# An antibody Fv against ribosomal protein uL18

Target, the bacterial large ribosomal subunit protein uL18: MRRHKRVRAKVAGTKARPRISVFKSNRNLLVQFIDDQTGKTILSIKGSVSKSNKAKGTKTEKASSIAKALSEKAKEMGIKEAVLDRGGSKYHGRIKALVEGLRAGGLKI

Starting Fv: VH: QITLKESGPTLVKPTQTLTLTCTVSGFSLTDYRVHWIRQPPGKALEWLGVIFPLGPVSYNAAFMSRLTITKDNSKNQVVLTMNNMDPVDTATYYCARSTKKGFYLEYWGQGTLVTVSS VL: DIQMTQSPSSLSASVGDRVTITCKASQDVRKFLAWYQQKPGKAPKLLIYDASKLQTGVPDRFSGSGYGTDFTFTISSLQPEDIATYFCQQSYPLQTTFGQGTKLEIK

A model of the two together, with the target as the first chain:
């Protein structure tokens, strides 16, 4: 009798309900919408600093600006839902700002 | 009148970094997305990325490791930086403004040919 | 990423002919498909968006149809000024890619 090792289910995305993957670095936030059925990244957005803005954007402000861009694009494409993949990250700070911004833009998460 | 114009070097050596500037007129970069697209001679258009009004950028995954797109709203400029240029990167580079809905490229610059050669 | 395959790669036709070009997406792109005309040495010009909607200022001899993965572009009566390369473009859901193009010549 063969016993399969039980693997904890991961959050999985589809084209209509993509998985939100967030990569944090010291200076940047990379956010991806992923379709796990095809293994393809649907969208990859990184926070950008405008040269016209002398005031440094905070990490939370960058997260909110990404959320606005993503929610605008999702609305245009009729994508109404997504599923957050926190990985090992806690729900606070930049991730909280991102998710709250996406929900405020109408995305069901 | 809505215009976009690409400017920068026309000849770049392999391994060097390309920097192109798109200067826009007739609209605000705080209201509209601007894209970069390239076309190798005789070949298909390749989308490179888009910068959103608030500054986030979406890149084509195939180029993401070498690309940076920035802008200066007060100067009406969008800047493309591409590292580690190679002869296969020889192309005409365009900036374009998309429609308010979707990524349909309704206003294009004239394009600038960049040759990567020793 | 979504691949766009155009057919044919080149085409010769006479003035007045009906010309048909097809574009196939590797995945469902719904209606989010555009067609562009590019003349030599010029930037592309948007002709059709949302698969079938005519851009302002484009002659009505140009049309598009399709949904999902199979799309058709038609010139109802070819004119001499229609010599160009034509490209399809998908923009669904959050990326964009172009077809390889169809070069149209007058014979």

Each chain is numbered sequentially, without an antibody numbering scheme. Antibody residues are marked heavy or light, and all others belong to the target.

The site comprised a strand running through I42 to K46, a helix from S65 to M77, and nearby loops bearing K15 and I79. All structures and binding effects here were estimated by computation and would need confirming by experiment.

## The heavy chain along the helix

With heavy R33→K, the first round's antibody likely ranked far below the starting design as a binder. This CDR-H1 arginine had formed a salt bridge with E76, despite lying near the positive K73. Lysine kept the charge but gave no reliable pose, suggesting that arginine's reach or broad guanidinium group mattered.

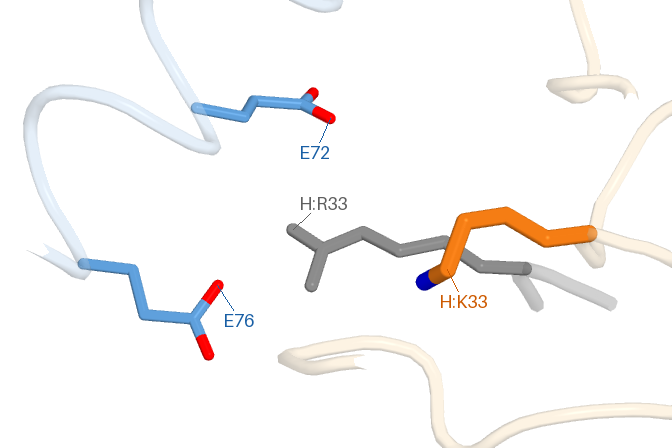
Heavy R33→K, with the old side chain in gray, the new in orange, and target E72 and E76 in blue. Dashes in these pictures mark polar contacts in a single prediction; the description keeps to bonds found in a majority of the models.

Introduced into CDR-H2, heavy L54→F was a large predicted setback. Leucine had rested against S65 and K68. The variant could not be placed with confidence, perhaps because a rigid ring fitted this helix surface poorly.

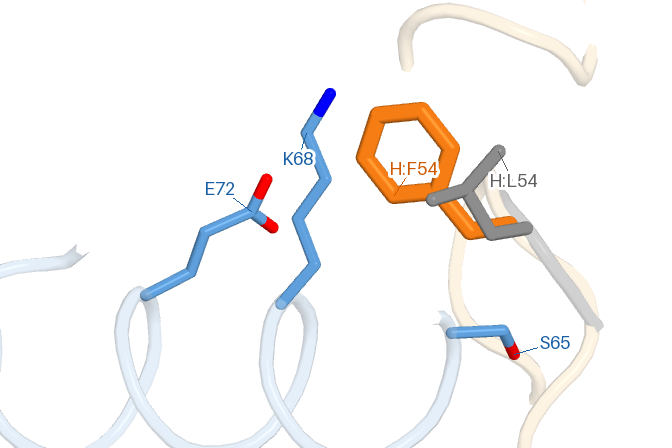
Heavy L54→F beside target S65, K68 and E72.

## The light chain between helix and strand

Swapped into CDR-L1, light R30→K did not appreciably alter predicted binding. Arginine had hydrogen-bonded to the M77 backbone, whereas lysine made no lasting contact, so that bond appeared dispensable. The starting Fv remained the working design.

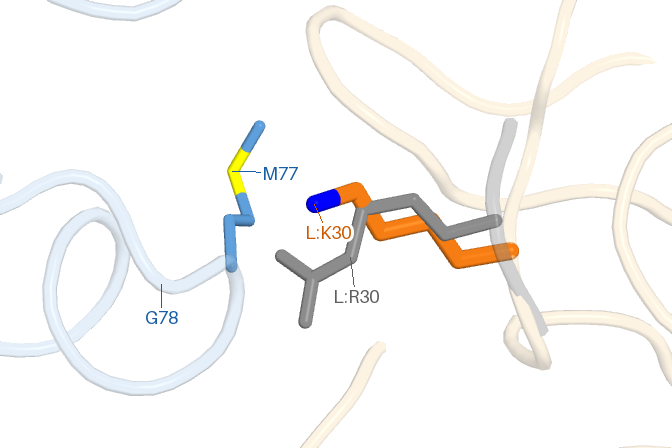
Light R30→K beside target M77 and G78.

With light Y92→F and light Q95→D together in CDR-L3, the antibody likely ranked above the working design, and both mutations were kept. The new phenylalanine lay against K15 and M77, as tyrosine had. Aspartate gave up glutamine's hydrogen bond to the T41 backbone and only grazed I42. These contacts did not explain the gain, and this round could not apportion it.

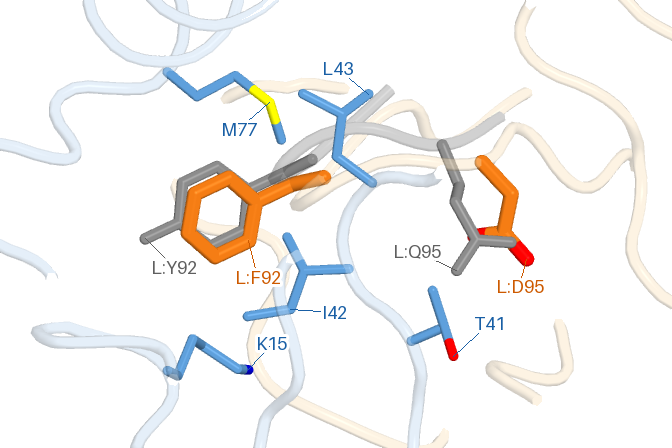
Light Y92→F and light Q95→D with target K15, T41, I42, L43 and M77.

Introduced into the same loop, light L94→F was a large improvement in computed binding and was carried forward. Leucine had touched I42 and L43, with a backbone hydrogen bond to I42. Phenylalanine lost that bond but kept both neighbors and also reached F33, K73, A74 and I79, apparently filling a mostly hydrophobic pocket between strand and helix. Heavy S58 also gained contact with I45 and heavy M64 with S44, while heavy Y59 formed a backbone hydrogen bond with S44.

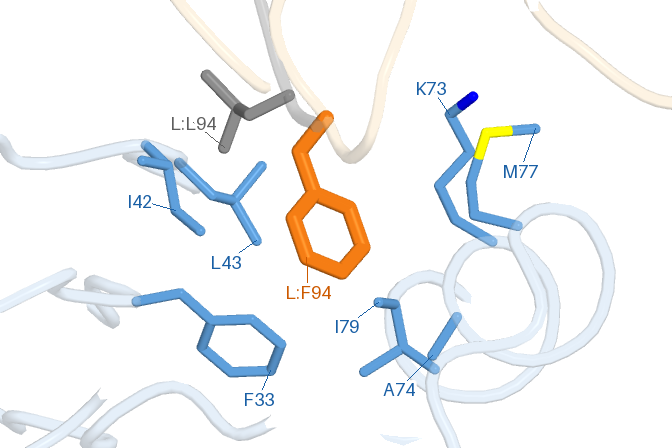
Light L94→F among target F33, I42, L43, K73, A74, M77 and I79.

## Around K73 and the end of the helix

Swapped into CDR-H3, heavy F103→Y boosted predicted binding and joined the working design. Both rings lay against K73, and the added hydroxyl had no evident partner. Elsewhere, light Q27 gained a hydrogen bond to K15, heavy R33 came close to K73, and light P93 left I42. The cause of the gain remained unclear.

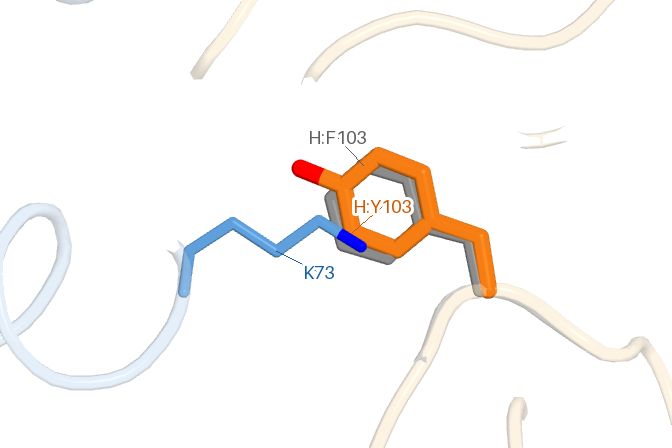
Heavy F103→Y beside target K73.

With the reversion light F94→L, the antibody likely ranked far below the working design. Removing the ring that spanned F33, I42, L43, K73, A74 and I79 left no dependable pose, supporting the view that this pocket needed filling.

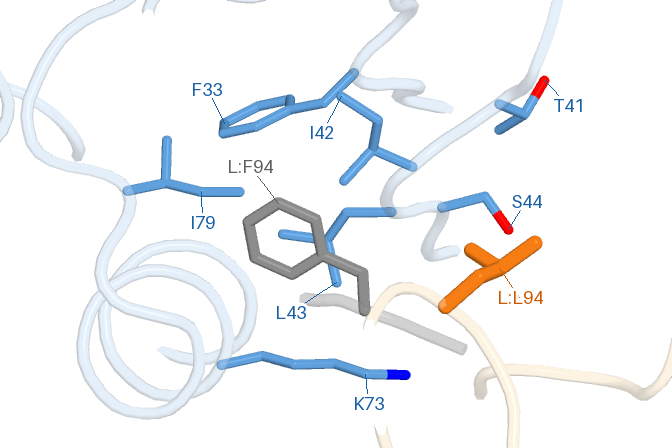
Light F94→L among target F33, T41, I42, L43, S44, K73 and I79.

Introduced next, light R30→N was a severe setback for modelled binding. Asparagine lost the bond to the M77 backbone and found no stable replacement. The hydrogen bonds from heavy Y59 to S44 and light Q27 to K15 also disappeared. Since lysine had earlier lost the M77 bond without penalty, length or positive charge probably mattered more than that bond.

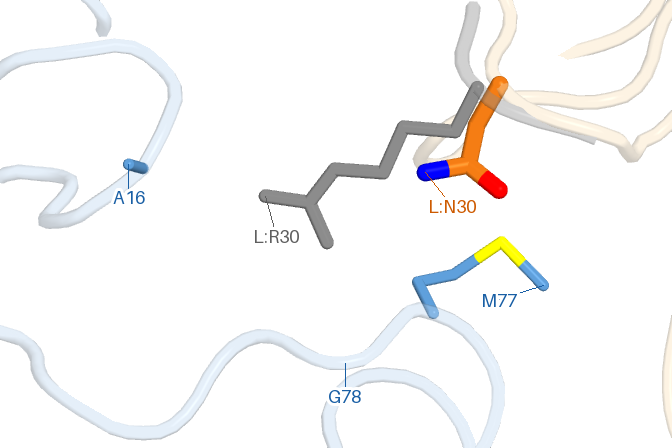
Light R30→N beside target A16, M77 and G78.

## The helix face and its neighboring pocket

Swapped in together, heavy P56→F and light F94→L greatly impaired predicted binding. The CDR-H2 proline had nestled among I45, S65, I66 and A69, and the light-chain ring had occupied its pocket. No trustworthy pose emerged. Because the light-chain mutation was damaging alone, the effect of replacing proline could not be separated.

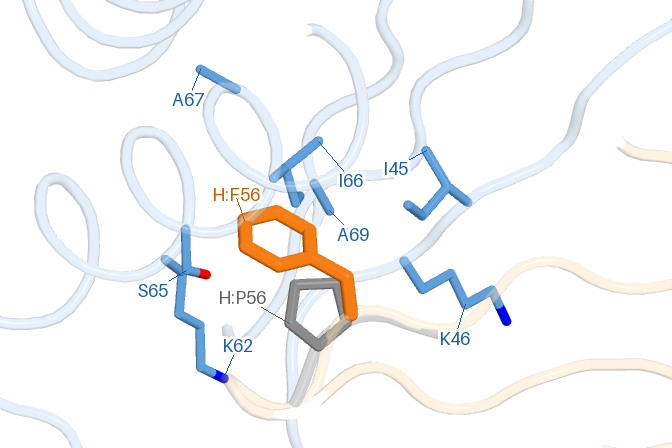
Heavy P56→F, with the variant laid onto the earlier design's pose, near target I45, K46, K62, S65, I66, A67 and A69.

With heavy L54→Y, the antibody was expected to rank far below the working design. Tyrosine kept contact with K68 and added a hydrogen bond to it, but lost S65. Both aromatic replacements had now fared badly, implying that leucine's smaller, branched shape counted for more than an extra polar bond.

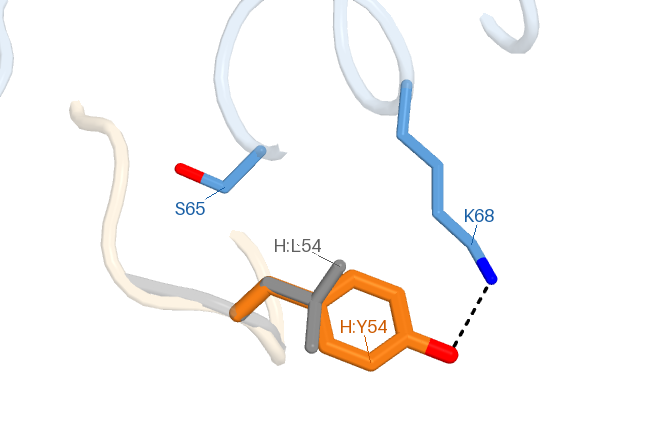
Heavy L54→Y beside target S65 and K68.

Introduced into CDR-L1, light F32→R was a major predicted setback. Phenylalanine had leaned on M77, a favorable pairing of aromatic ring and methionine. Arginine yielded no convincing pose, plausibly because it brought charge to a nonpolar contact.

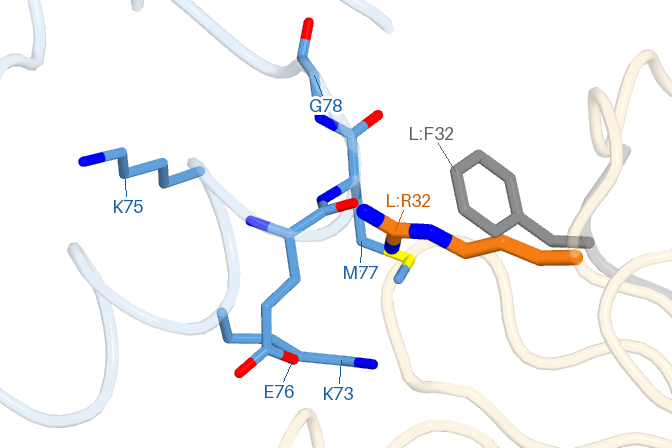
Light F32→R, with the variant laid onto the earlier design's pose, near target K73, K75, E76, M77 and G78.

Swapped into the working design, heavy R33→K with light F94→L sharply impaired computed binding. The pair replaced both the salt-bridge partner of E76 and the pocket-filling ring, and the pose became uncertain. Each mutation had been harmful alone, and neither rescued the other.

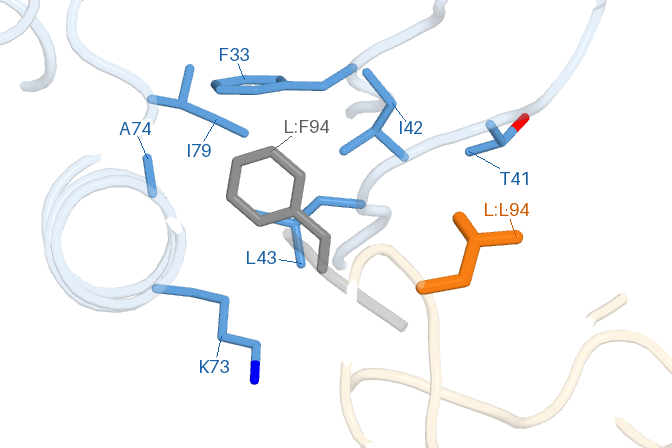
Light F94→L among target F33, T41, I42, L43, K73, A74 and I79.

With heavy P56→L and light R30→L, the antibody likely ranked far below the working design. The heavy-chain leucine retained S65 and I66 but exchanged I45 and A69 for G47 and K62. The light-chain leucine lay against M77 instead of bonding to its backbone. The pose shifted, gaining hydrogen bonds to K46 and S48 but losing the E76 salt bridge and the contact of heavy L54 with S65. Neither mutation could be blamed individually.

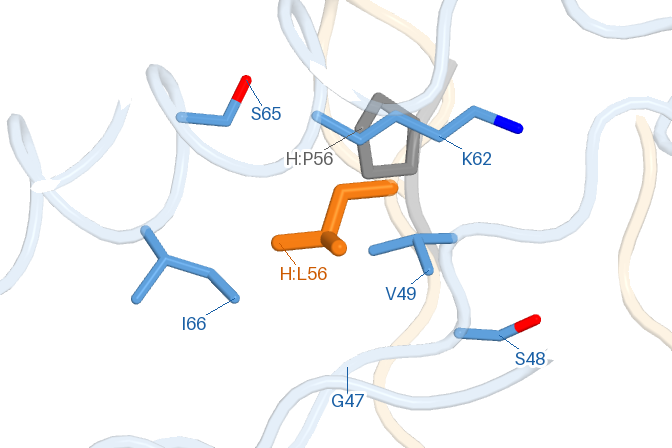
Heavy P56→L, with the old antibody laid onto the new pose, near target G47, S48, V49, K62, S65 and I66.

## Along CDR-L3

Introduced as a reversion, light F92→Y was neutral for predicted binding and was not adopted. Either ring covered K15, M77 and I79, while in the variant light P93 gained a backbone hydrogen bond to K73. This indifference to the hydroxyl hinted that light Q95→D had supplied the earlier paired gain, although the surrounding sequence had since changed.

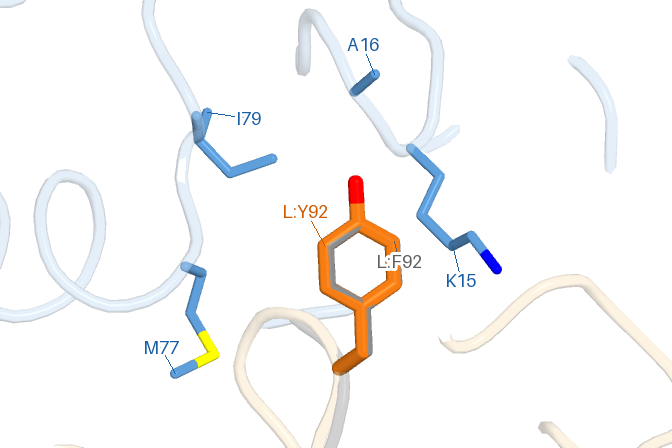
Light F92→Y beside target K15, A16, M77 and I79.

Swapped into the pocket, light F94→Q strongly impaired modelled binding. Glutamine touched only the strand, at I42, L43 and S44, giving up F33, K73, A74 and I79. The heavy-chain contacts that had arrived with phenylalanine also vanished. A flexible polar amide seemed a poor substitute for a broad hydrophobic ring.

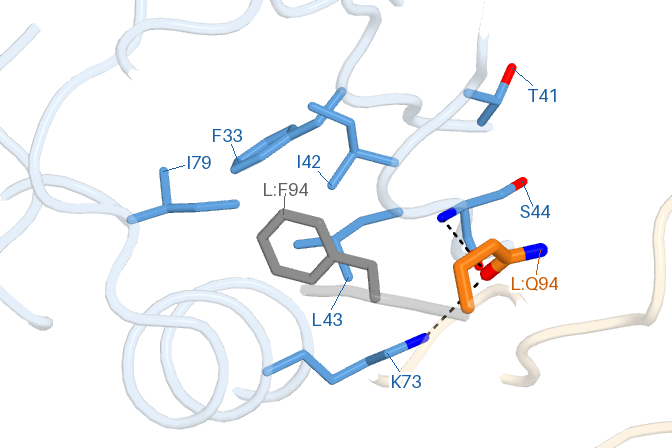
Light F94→Q among target F33, T41, I42, L43, S44, K73 and I79.

With light S91→W, the antibody likely ranked far below the working design. Serine had only brushed K73 and M77. Tryptophan pressed against K73, while heavy Y103 moved from K73 to M77 and heavy K101 and heavy G102 lost their contacts with E76. The bulky indole probably crowded CDR-H3 out of place.

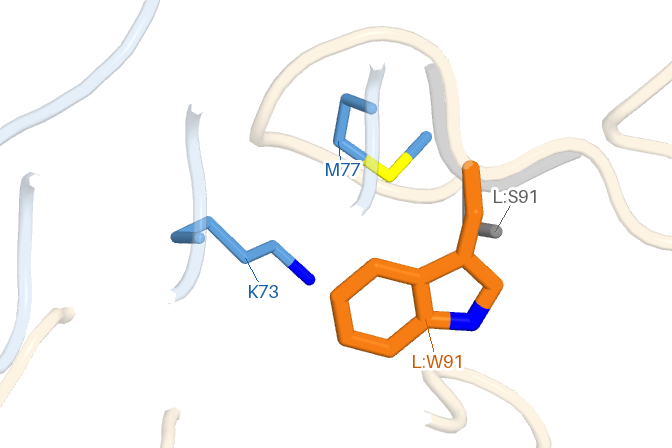
Light S91→W beside target K73 and M77.

## The interface as a whole

The best design combined light Y92→F, light L94→F, light Q95→D and heavy F103→Y. It was predicted to bind far better than the starting Fv, with a confidently modelled interface.

Final Fv: VH: QITLKESGPTLVKPTQTLTLTCTVSGFSLTDYRVHWIRQPPGKALEWLGVIFPLGPVSYNAAFMSRLTITKDNSKNQVVLTMNNMDPVDTATYYCARSTKKGYYLEYWGQGTLVTVSS VL: DIQMTQSPSSLSASVGDRVTITCKASQDVRKFLAWYQQKPGKAPKLLIYDASKLQTGVPDRFSGSGYGTDFTFTISSLQPEDIATYFCQQSFPFDTTFGQGTKLEIK

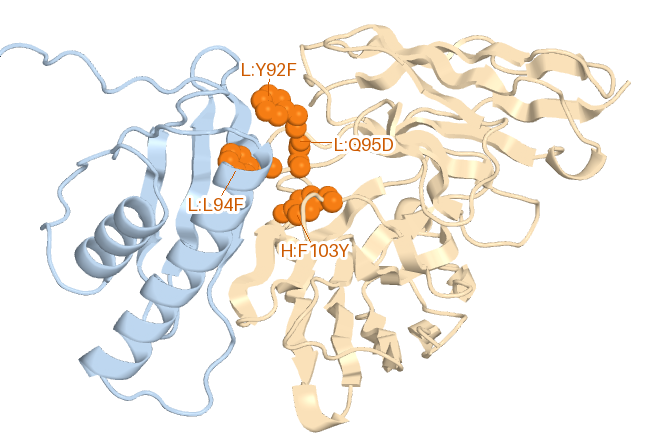
The final complex, with the target pale blue, the antibody pale orange, and side chains differing from the start as orange spheres.

Most clearly, the predictions favored phenylalanine at light 94, bridging strand and helix where leucine and glutamine fell short. Around M77 they favored phenylalanine over arginine at light 32, either phenylalanine or tyrosine at light 92, and a long, positive side chain at light 30. Support for aspartate at light 95 was indirect.

On the heavy chain they favored arginine at 33 facing E76, tyrosine at 103 against K73, and leucine at 54 on the helix, with CDR-H2 bonded to the strand's backbone. Proline at heavy 56 was retained, though never tested alone. They disfavored aromatic rings at heavy 54 and tryptophan at light 91, where a new local contact did not appear to repay the loss of existing fit.